The target is a DUF600 family protein from Thermomonosporaceae.

Target sequence: MSEQLNPADQNRLLEEMTLVLVHSLPAAWQECVVVHRSVGSHGETLGQVRKVSGPGLPSLWTPPPALGELFARLRSGMYADGLGTWFSAKFRLTYPFSYQVEYDRENEPKWASPPPPDAYAEELRLHPRGAENVPDWLREKQQPSGGQ

Starting nanobody, numbered sequentially along the chain: QVQLVESGGGSVQAGGSLRLSCAASGYTGSSLAHGWFRQAPGKEREGVAALFWFSDFTYYADSVKGRFTVSLDNAKNTVYLQMNSLKPEDTALYYCAAVGSRDPSDSGEGDYKYWGQGTQVTVSA

Backbone model:
């Protein structure tokens, strides 16, 4: 049974994410974007940071492991019966504490590290969806065509 | 070894357009971030535009915002910089750069590690 998070609990996790970021981001940070993406037990968390000083281009930034754990709790807690959960979350933080978050429950993630094939079936076992709510890309990865 | 090769530079009159290309070779990891930098004579190198594939994020320096567009053809592993409404102030040697592989020992976390030799853009008044 998934532990569901009500909106207040979701907001508490997002605020906790903000605190983790503010305490780990490099000096002079101005804007941070973190993306978490997952299917089944496969997940990745990638970050980028822009600082107020220097030549002005954003750079990659590896988030602390605690951030990935918070995203995993949020993802599990946002499961909705028959609707699954999101595959990707984008968390945007602007100095000093302003954040926005976006979730994608439909589109295939742009994986940096592609999942193992069995992670896609695991996703539907862990976060079931009604057949009409399974995206085509996820349905296709359940049963490869040909002699399986 | 990752190699970046810029092309598409040249001379153009103010108000004109150019499209720079940056072909990557020897690259076997994900292309997580690409940047375009430029350096005019007697000036420090400055960032122009960046593209982060994983976040669908593009960034532009204020001086080029609205005139330049960065894009990626992931199948060809090629990054483009479309430069419109060019000004004499855009005259510079333009460099393509990429963030290094996913090596966790990469110094200066998130630094642009790979650089091309540059392509000259000259905009006459």
């Amino acid at each position: 049974m998934s532990e569901q998070l009500n909106p207040a609990d979701q907001n508490r996790l997002l605020e906790e994410m903000t605190l983790v970021l503010v305490h780990s981001l490099p000096a002079a940070w101005q804007e941070c974007v973190v993306v978490h993406r997952s299917v089944g037990s496969h997940g990745e968390t990638l970050g980028q940071v822009r600082k107020v000083s220097g030549p002005g281009l954003p750079s990659l930034w590896t988030p602390p492991p605690a951030l990935g754990e918070l995203f995993a709790r949020l993802r599990s807690g946002m499961y909705a019966d028959g609707l699954g959960t999101w595959f990707s979350a984008k968390f945007r933080l602007t100095y000093p504490f302003s954040y926005q978050v976006e979730y994608d429950r439909e589109n295939e993630p742009k994986w940096a590290s592609p999942p193992p094939p069995d992670a896609y079936a695991e996703e539907l076992r862990l976060h079931p969806r009604g057949a009409e709510n399974v995206p085509d890309w996820l349905r296709e990865k359940q049963q490869p065509s040909g002699g399986q | 070894q990752v190699q970046l090769v810029e092309s598409g530079g040249g001379s153009v009159q103010a108000g004109g357009s150019l499209r720079l290309s940056c072909a990557a070779s020897g690259y076997t990891g994900s292309s997580l971030a690409h940047g375009w930098f430029r350096q005019a004579p007697g000036k420090e190198r400055e960032g122009v535009a960046a593209l982060f594939w994983f976040s669908d994020f593009t960034y532009y320096a204020d001086s080029v915002k609205g005139r330049f567009t960065v894009s990626l053809d992931n199948a060809k592993n090629t990054v483009y910089l479309q430069m419109n409404s060019l000004k004499p102030e855009d005259t510079a040697l333009y460099y393509c750069a990429a963030v290094g592989s996913r090596d966790p020992s990469d110094s200066g976390e998130g630094d642009y590690k790979y650089w091309g030799q540059g392509t000259q853009v000259t905009v006459s008044a």

All structures and binding changes here come from computer predictions, not from laboratory measurements.

## Mutant 1

Q: Binder Y59 rests against target R50, L57 and P58, while E109 grazes target S59, L60 and W61. What does Y59S+E109V do?

A: It is predicted to bind worse. V109 reaches target P26 and V49, but binder S59 keeps only P58. Serine probably covers too little of the ring's surface.

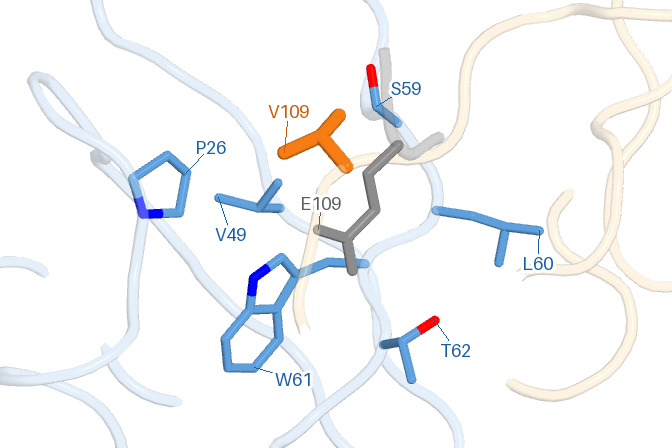
E109V near target P26, V49 and W61, with the old side chain gray, the new one orange and target residues blue. Here and below, any dashes link polar atoms that lie close in one sampled model; the description keeps to bonds found in a majority of the models.

## Mutant 2

Q: Binder L32 touches target L60, F57 lies against Q48 and R92, and Y59 meets R50, L57 and P58. How does L32D+F57M+Y59K fare?

A: Predicted affinity falls sharply, and the model cannot place the binder reliably. Putting charges beside the target's leucines may be costly.

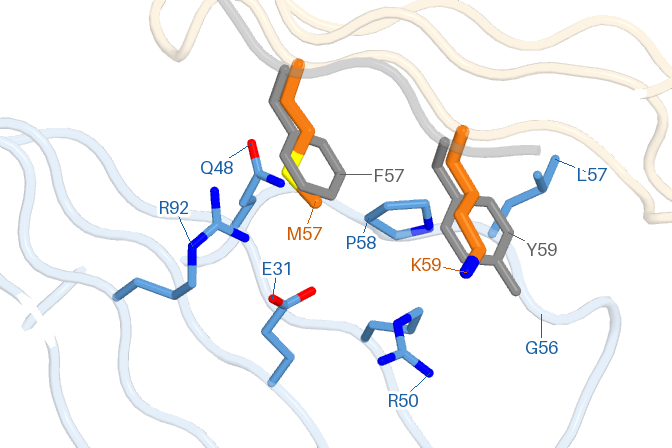
Y59K and F57M with target Q48, R50, L57 and R92.

## Mutant 3

Q: Binder F54 nestles among target V35, L46, G47 and L60, A50 touches L57, and Y59 covers R50, L57 and P58. What follows from A50I+F54W+Y59T?

A: The calculation strongly disfavors it, leaving no trustworthy pose. Isoleucine and tryptophan could crowd their sites, while threonine removes a ring.

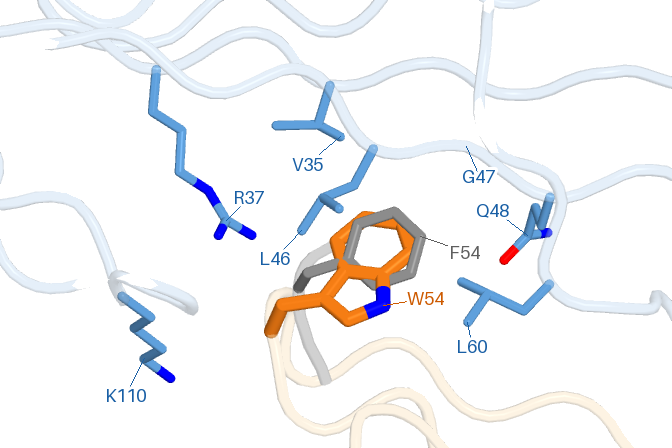
F54W among target V35, R37, L46 and L60.

## Mutant 4

Q: Binder S30 has no steady partner, D56 forms a salt bridge with target K110, and G110 pairs backbones with target L60. What about S30D+D56N+G110F?

A: The modelled interface deteriorates. F110 keeps the backbone bond and adds packing on L60, and D30 brushes target W111. N56 reduces the salt bridge to a hydrogen bond, one possible cost.

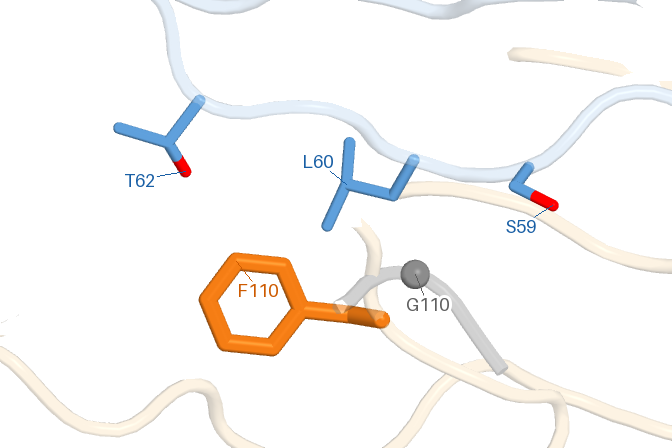
G110F beside target S59, L60 and T62.

## Mutant 5

Q: Binder F57 leans on target Q48 and R92, while G29 and P104 make no lasting contact. How does G29S+F57T+P104K compare?

A: It is predicted to bind better and becomes the running best. T57 hydrogen-bonds to target Q48, and K104 lies against L46. Binder Y59 gains hydrogen bonds to target E31 and Q48, and S105 a backbone bond to T62. A small hydroxyl side chain may suit this polar patch, though the substitutions share the credit.

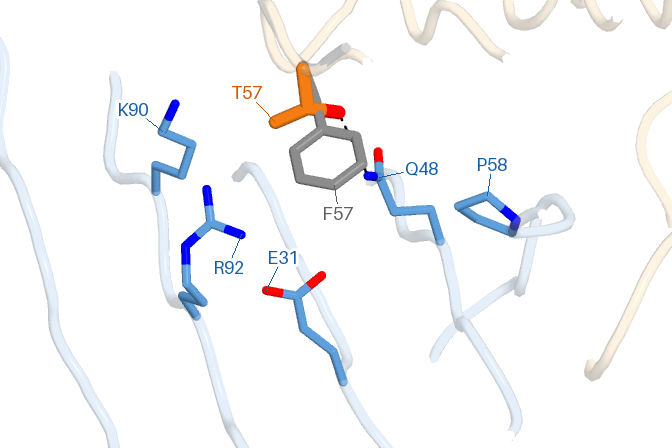
F57T near target E31, Q48 and R92.

## Mutant 6

Q: Binder F52 spans target Q48, P58, S59 and L60, K104 touches L46, and G108 pairs backbones with T62. What does F52I+K104R+G108L do?

A: Predicted affinity falls. I52 retains only Q48 and P58, R104 bonds to T62, and L108 makes a backbone bond to target W61. Reduced coverage of L60 may contribute.

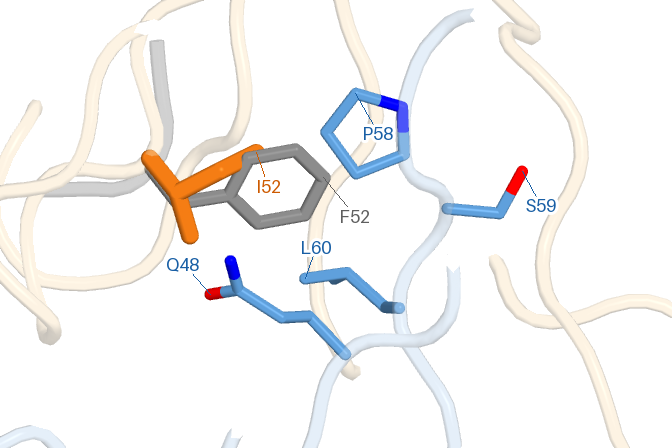
F52I with target Q48, P58, S59 and L60.

## Mutant 7

Q: Binder L32 contacts target L46 and L60, A33 has no steady partner, and G110 pairs backbones with L60. How does L32K+A33L+G110D fare?

A: It is less likely to bind, by the model. D110 preserves the backbone bond and L33 skims the target, but K32 loses both leucines. Charge probably suits this nonpolar patch poorly.

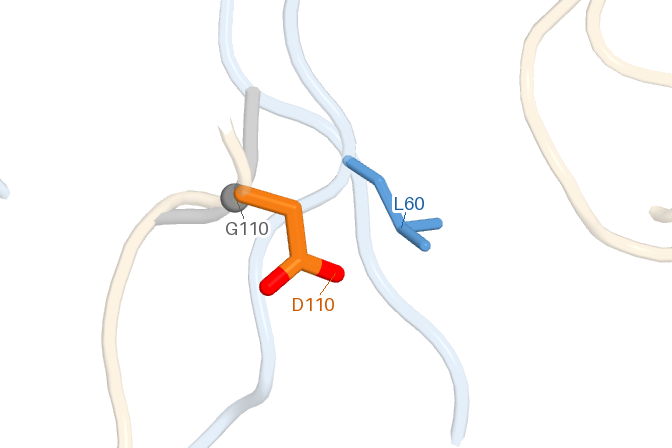
G110D beside target L60.

## Mutant 8

Q: Binder Y59 hydrogen-bonds to target E31 and Q48 and rests on R50 and P58, while G108 pairs backbones with T62. What comes of Y59F+G108L?

A: Predicted affinity is about the same, and the running best stands. F59 loses the hydrogen bonds but packs against R50, L57 and P58, while L108 only grazes L60 and T62. The ring may matter more than its hydroxyl.

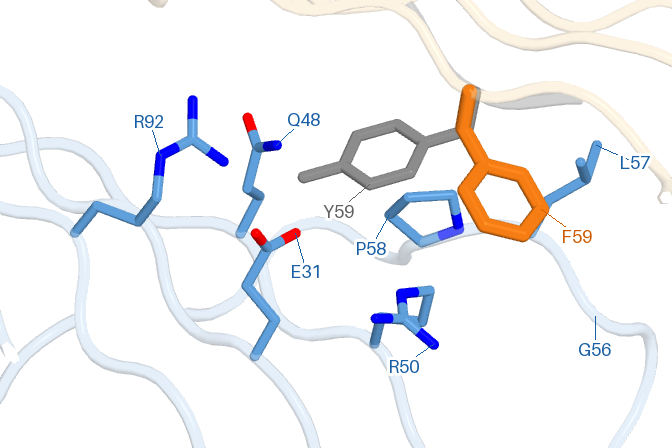
Y59F near target E31, Q48, R50 and L57.

## Mutant 9

Q: Binder V99 touches target L60, R102 has no regular contact, and S105 makes a backbone bond to T62. What about V99I+R102M+S105D?

A: The modelled interface holds level, so nothing is kept. I99 still meets L60, as expected of a similar branched side chain. M102 brushes target A112, and D105 loses the T62 bond, which appears dispensable here.

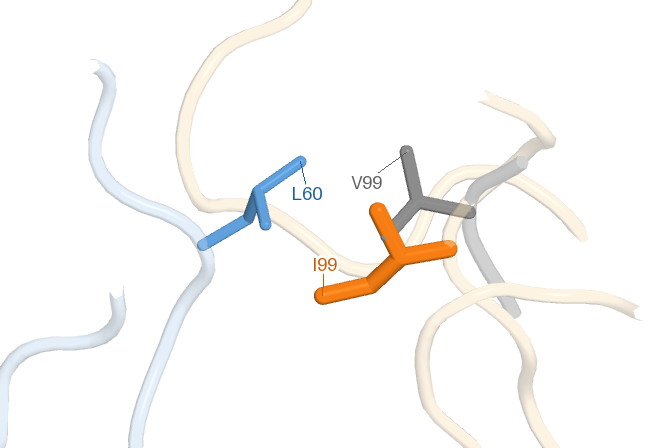
V99I beside target L60.

## Mutant 10

Q: Binder S30 grazes target A112, L32 meets L46 and L60, and S55 bonds to Q48 and, through backbone, K90. What does S30Y+L32W+S55T do?

A: The calculation disfavors it. Y30 finds no partner, W32 adds A112, and T55 adds packing on V35 and Q48. However, binder F54 loses target V35, G47 and Q48, suggesting that bulkier neighbours displace it.

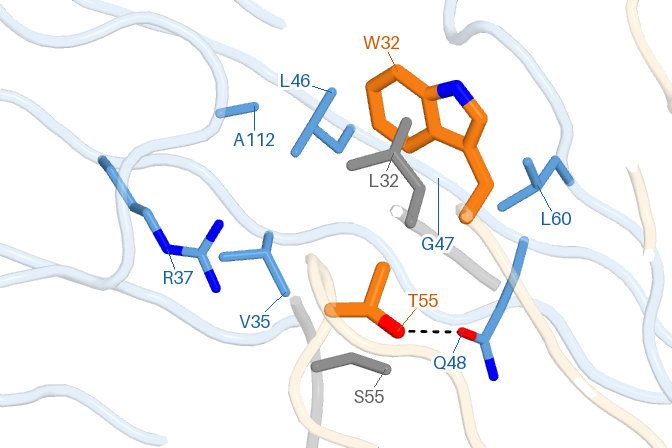
S55T and L32W with target V35, L46, Q48 and L60.

## Mutant 11

Q: Binder T57 hydrogen-bonds to target Q48, and S105 makes a backbone bond to T62. How does T57S+S105I compare?

A: Predicted binding hardly changes, and the running best stays. Both bonds survive, plausibly because serine retains a hydroxyl and a backbone bond needs no particular side chain.

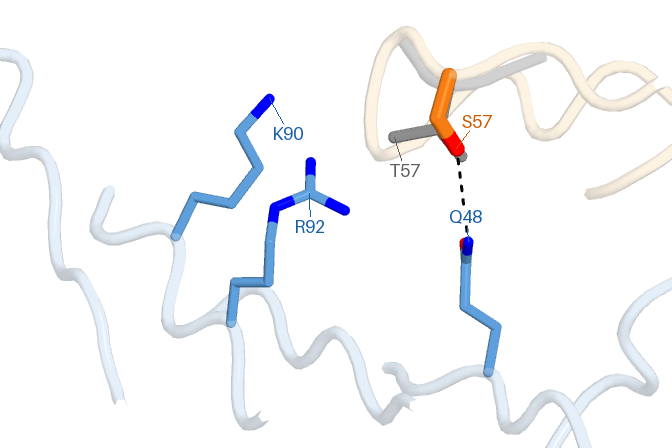
T57S near target Q48, K90 and R92.

## Mutant 12

Q: Binder W53 lies against target K110 and W111, while G100 makes no steady contact. What follows from W53V+G100T?

A: Predicted affinity rises, making this the running best. Neither new residue holds the target, and binder D56 loses its salt bridge to K110, although S30 gains a hydrogen bond to the backbone of W111. The contacts do not readily explain the gain.

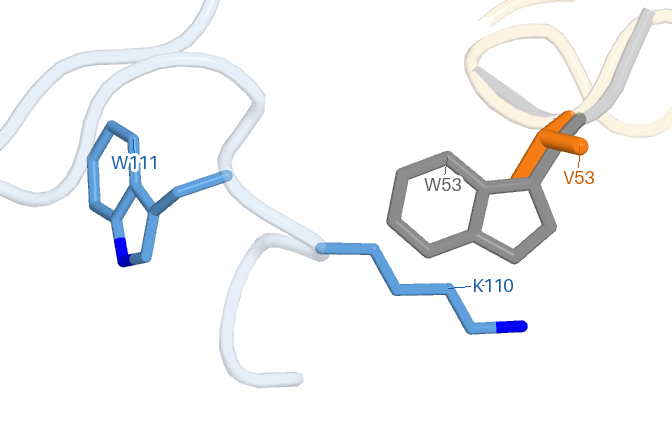
W53V near target K110 and W111.

## Mutant 13

Q: Binder S30 bonds to target W111 and touches A112, E109 meets P26 and V49 and forms a salt bridge with K51, and Y112 grazes P58. What about S30N+E109D+Y112F?

A: It is predicted to bind worse. N30 keeps the W111 bond, but D109 and F112 lose contact, and two backbone bonds to target T62 disappear. Aspartate may be too short to reach K51.

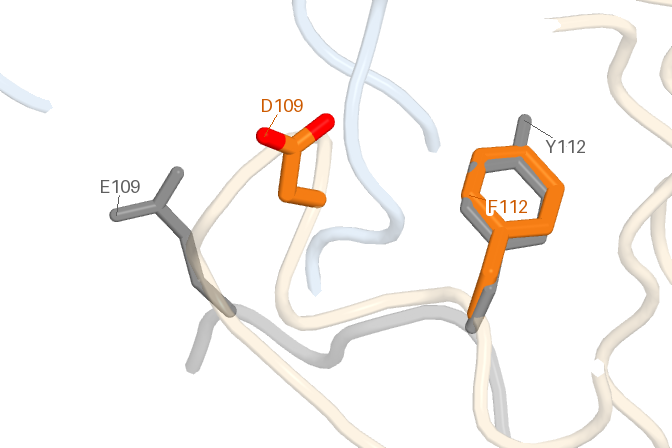
E109D and Y112F, with the old binder laid onto the new pose and no target residue close enough to draw.

## Mutant 14

Q: Binder F52 covers target Q48, P58, S59 and L60, while R102 has no steady partner. How does F52V+R102M fare?

A: The modelled interface deteriorates greatly. V52 reaches only Q48, M102 stays unengaged, and binder L32 loses target L46. The smaller side chain probably leaves a gap that nothing in this mutant fills.

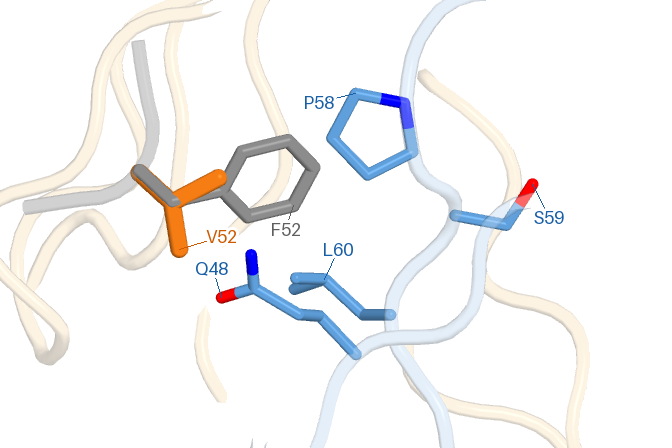
F52V with target Q48, P58, S59 and L60.

## Mutant 15

Q: Binder L32 touches target L46 and L60, D56 has no lasting contact, and E109 engages P26, V49 and K51. What does L32I+D56T+E109D do?

A: It is far less likely to bind, by the model. I32 keeps only L60, T56 brushes target K90, and D109 merely skims L60 and W61. Shortening the acid again coincides with losing the K51 salt bridge, a likely contributor.

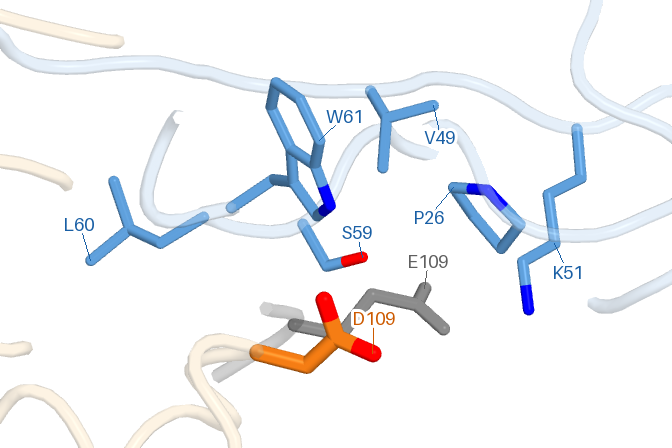
E109D near target P26, V49, K51 and W61.

## Mutant 16

Q: Binder F52 spans target Q48, P58, S59 and L60, S105 makes a backbone bond to T62, and D106 grazes T62. What comes of F52V+S105D+D106L?

A: The modelled interface improves, giving a new running best with a shifted pose. V52 touches Q48 and L60, and D105 skims P58 and S59. L106 pairs backbones with P58 and packs against P58 and L60. Binder A33 also reaches L60, and D103 bonds to T62. L106 plausibly covers surface the ring vacated, which would explain why valine works here but not in mutant 14.

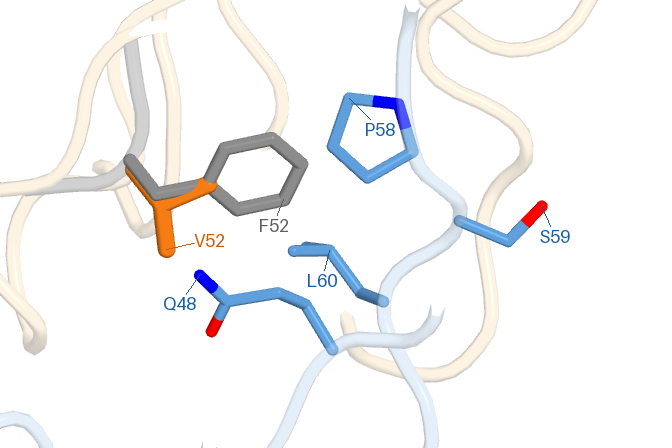
F52V beside target Q48, P58, S59 and L60.

## Mutant 17

Q: Binder Y59 hydrogen-bonds to target E31 and Q48, R102 touches L46 and bonds to the backbone of T45, and D103 bonds to T62. How does Y59F+R102L+D103S compare?

A: Predicted affinity falls. F59 and L102 pack against the target but lose their hydrogen bonds, and S103 holds T62 through backbone alone. Binder L32, A33 and K104 lose their contacts with target L60. Since Y59F was tolerated earlier, the CDR3 substitutions may matter more.

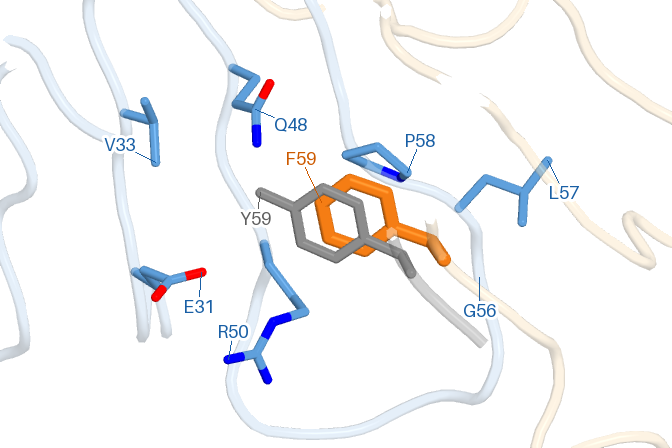
Y59F with target E31, Q48, R50 and P58.

## Mutant 18

Q: Binder A33 touches target L60, Y59 engages E31, Q48, R50, L57 and P58, and D103 bonds to T62. What about A33Y+Y59L+D103W?

A: It is predicted to bind much worse, with no dependable pose. Large rings at 33 and 103 may crowd the interface, while leucine lacks tyrosine's flat face and hydroxyl.

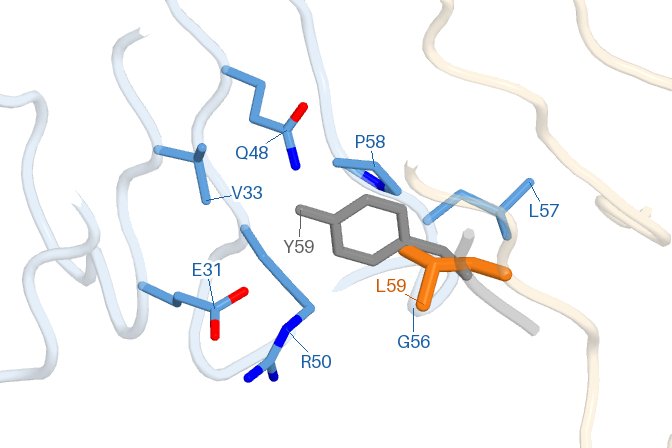
Y59L near target E31, Q48, R50 and L57.

## What the target wants

Mutant 16 is the best overall, carrying G29S+F52V+W53V+F57T+G100T+P104K+S105D+D106L. It is predicted to bind far better than the start, with a confidently modelled interface.

Final sequence: QVQLVESGGGSVQAGGSLRLSCAASGYTSSSLAHGWFRQAPGKEREGVAALVVFSDTTYYADSVKGRFTVSLDNAKNTVYLQMNSLKPEDTALYYCAAVTSRDKDLSGEGDYKYWGQGTQVTVSA

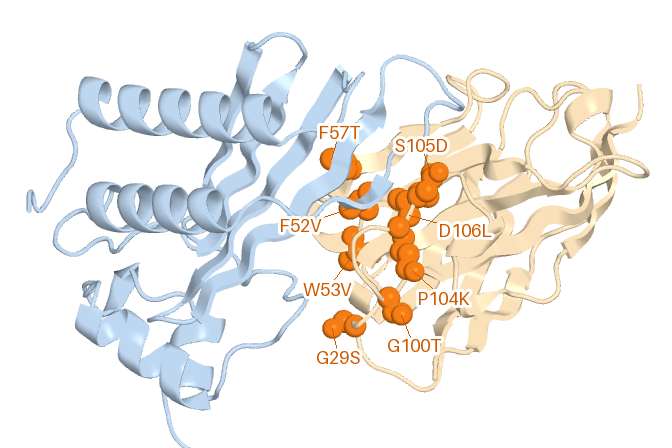
The final complex, with the target pale blue, the binder pale orange and side chains that differ from the start as orange spheres.

The predictions favor nonpolar cover around target L60, supplied by binder L32, A33, V52, F54 and L106. F54 also fills the patch at target V35, L46 and G47. Around target Q48, they favor small hydroxyl side chains at binder 55 and 57, plus an aromatic ring at 59 lying against R50, L57 and P58.

In CDR3, the favored arrangement has binder R102 and D103 hydrogen-bonding to target T45 and T62, K104 and L106 pairing backbones with L60 and P58, and S107 resting on P55 and L57.

The calculations argue against charge at binder 32, extra bulk at or around 54, a nonaromatic residue at 59, and shrinking 52 without replacing its packing. Shortening E109 was also disfavored in the earlier pose. Because substitutions always came in groups, these preferences remain inferences.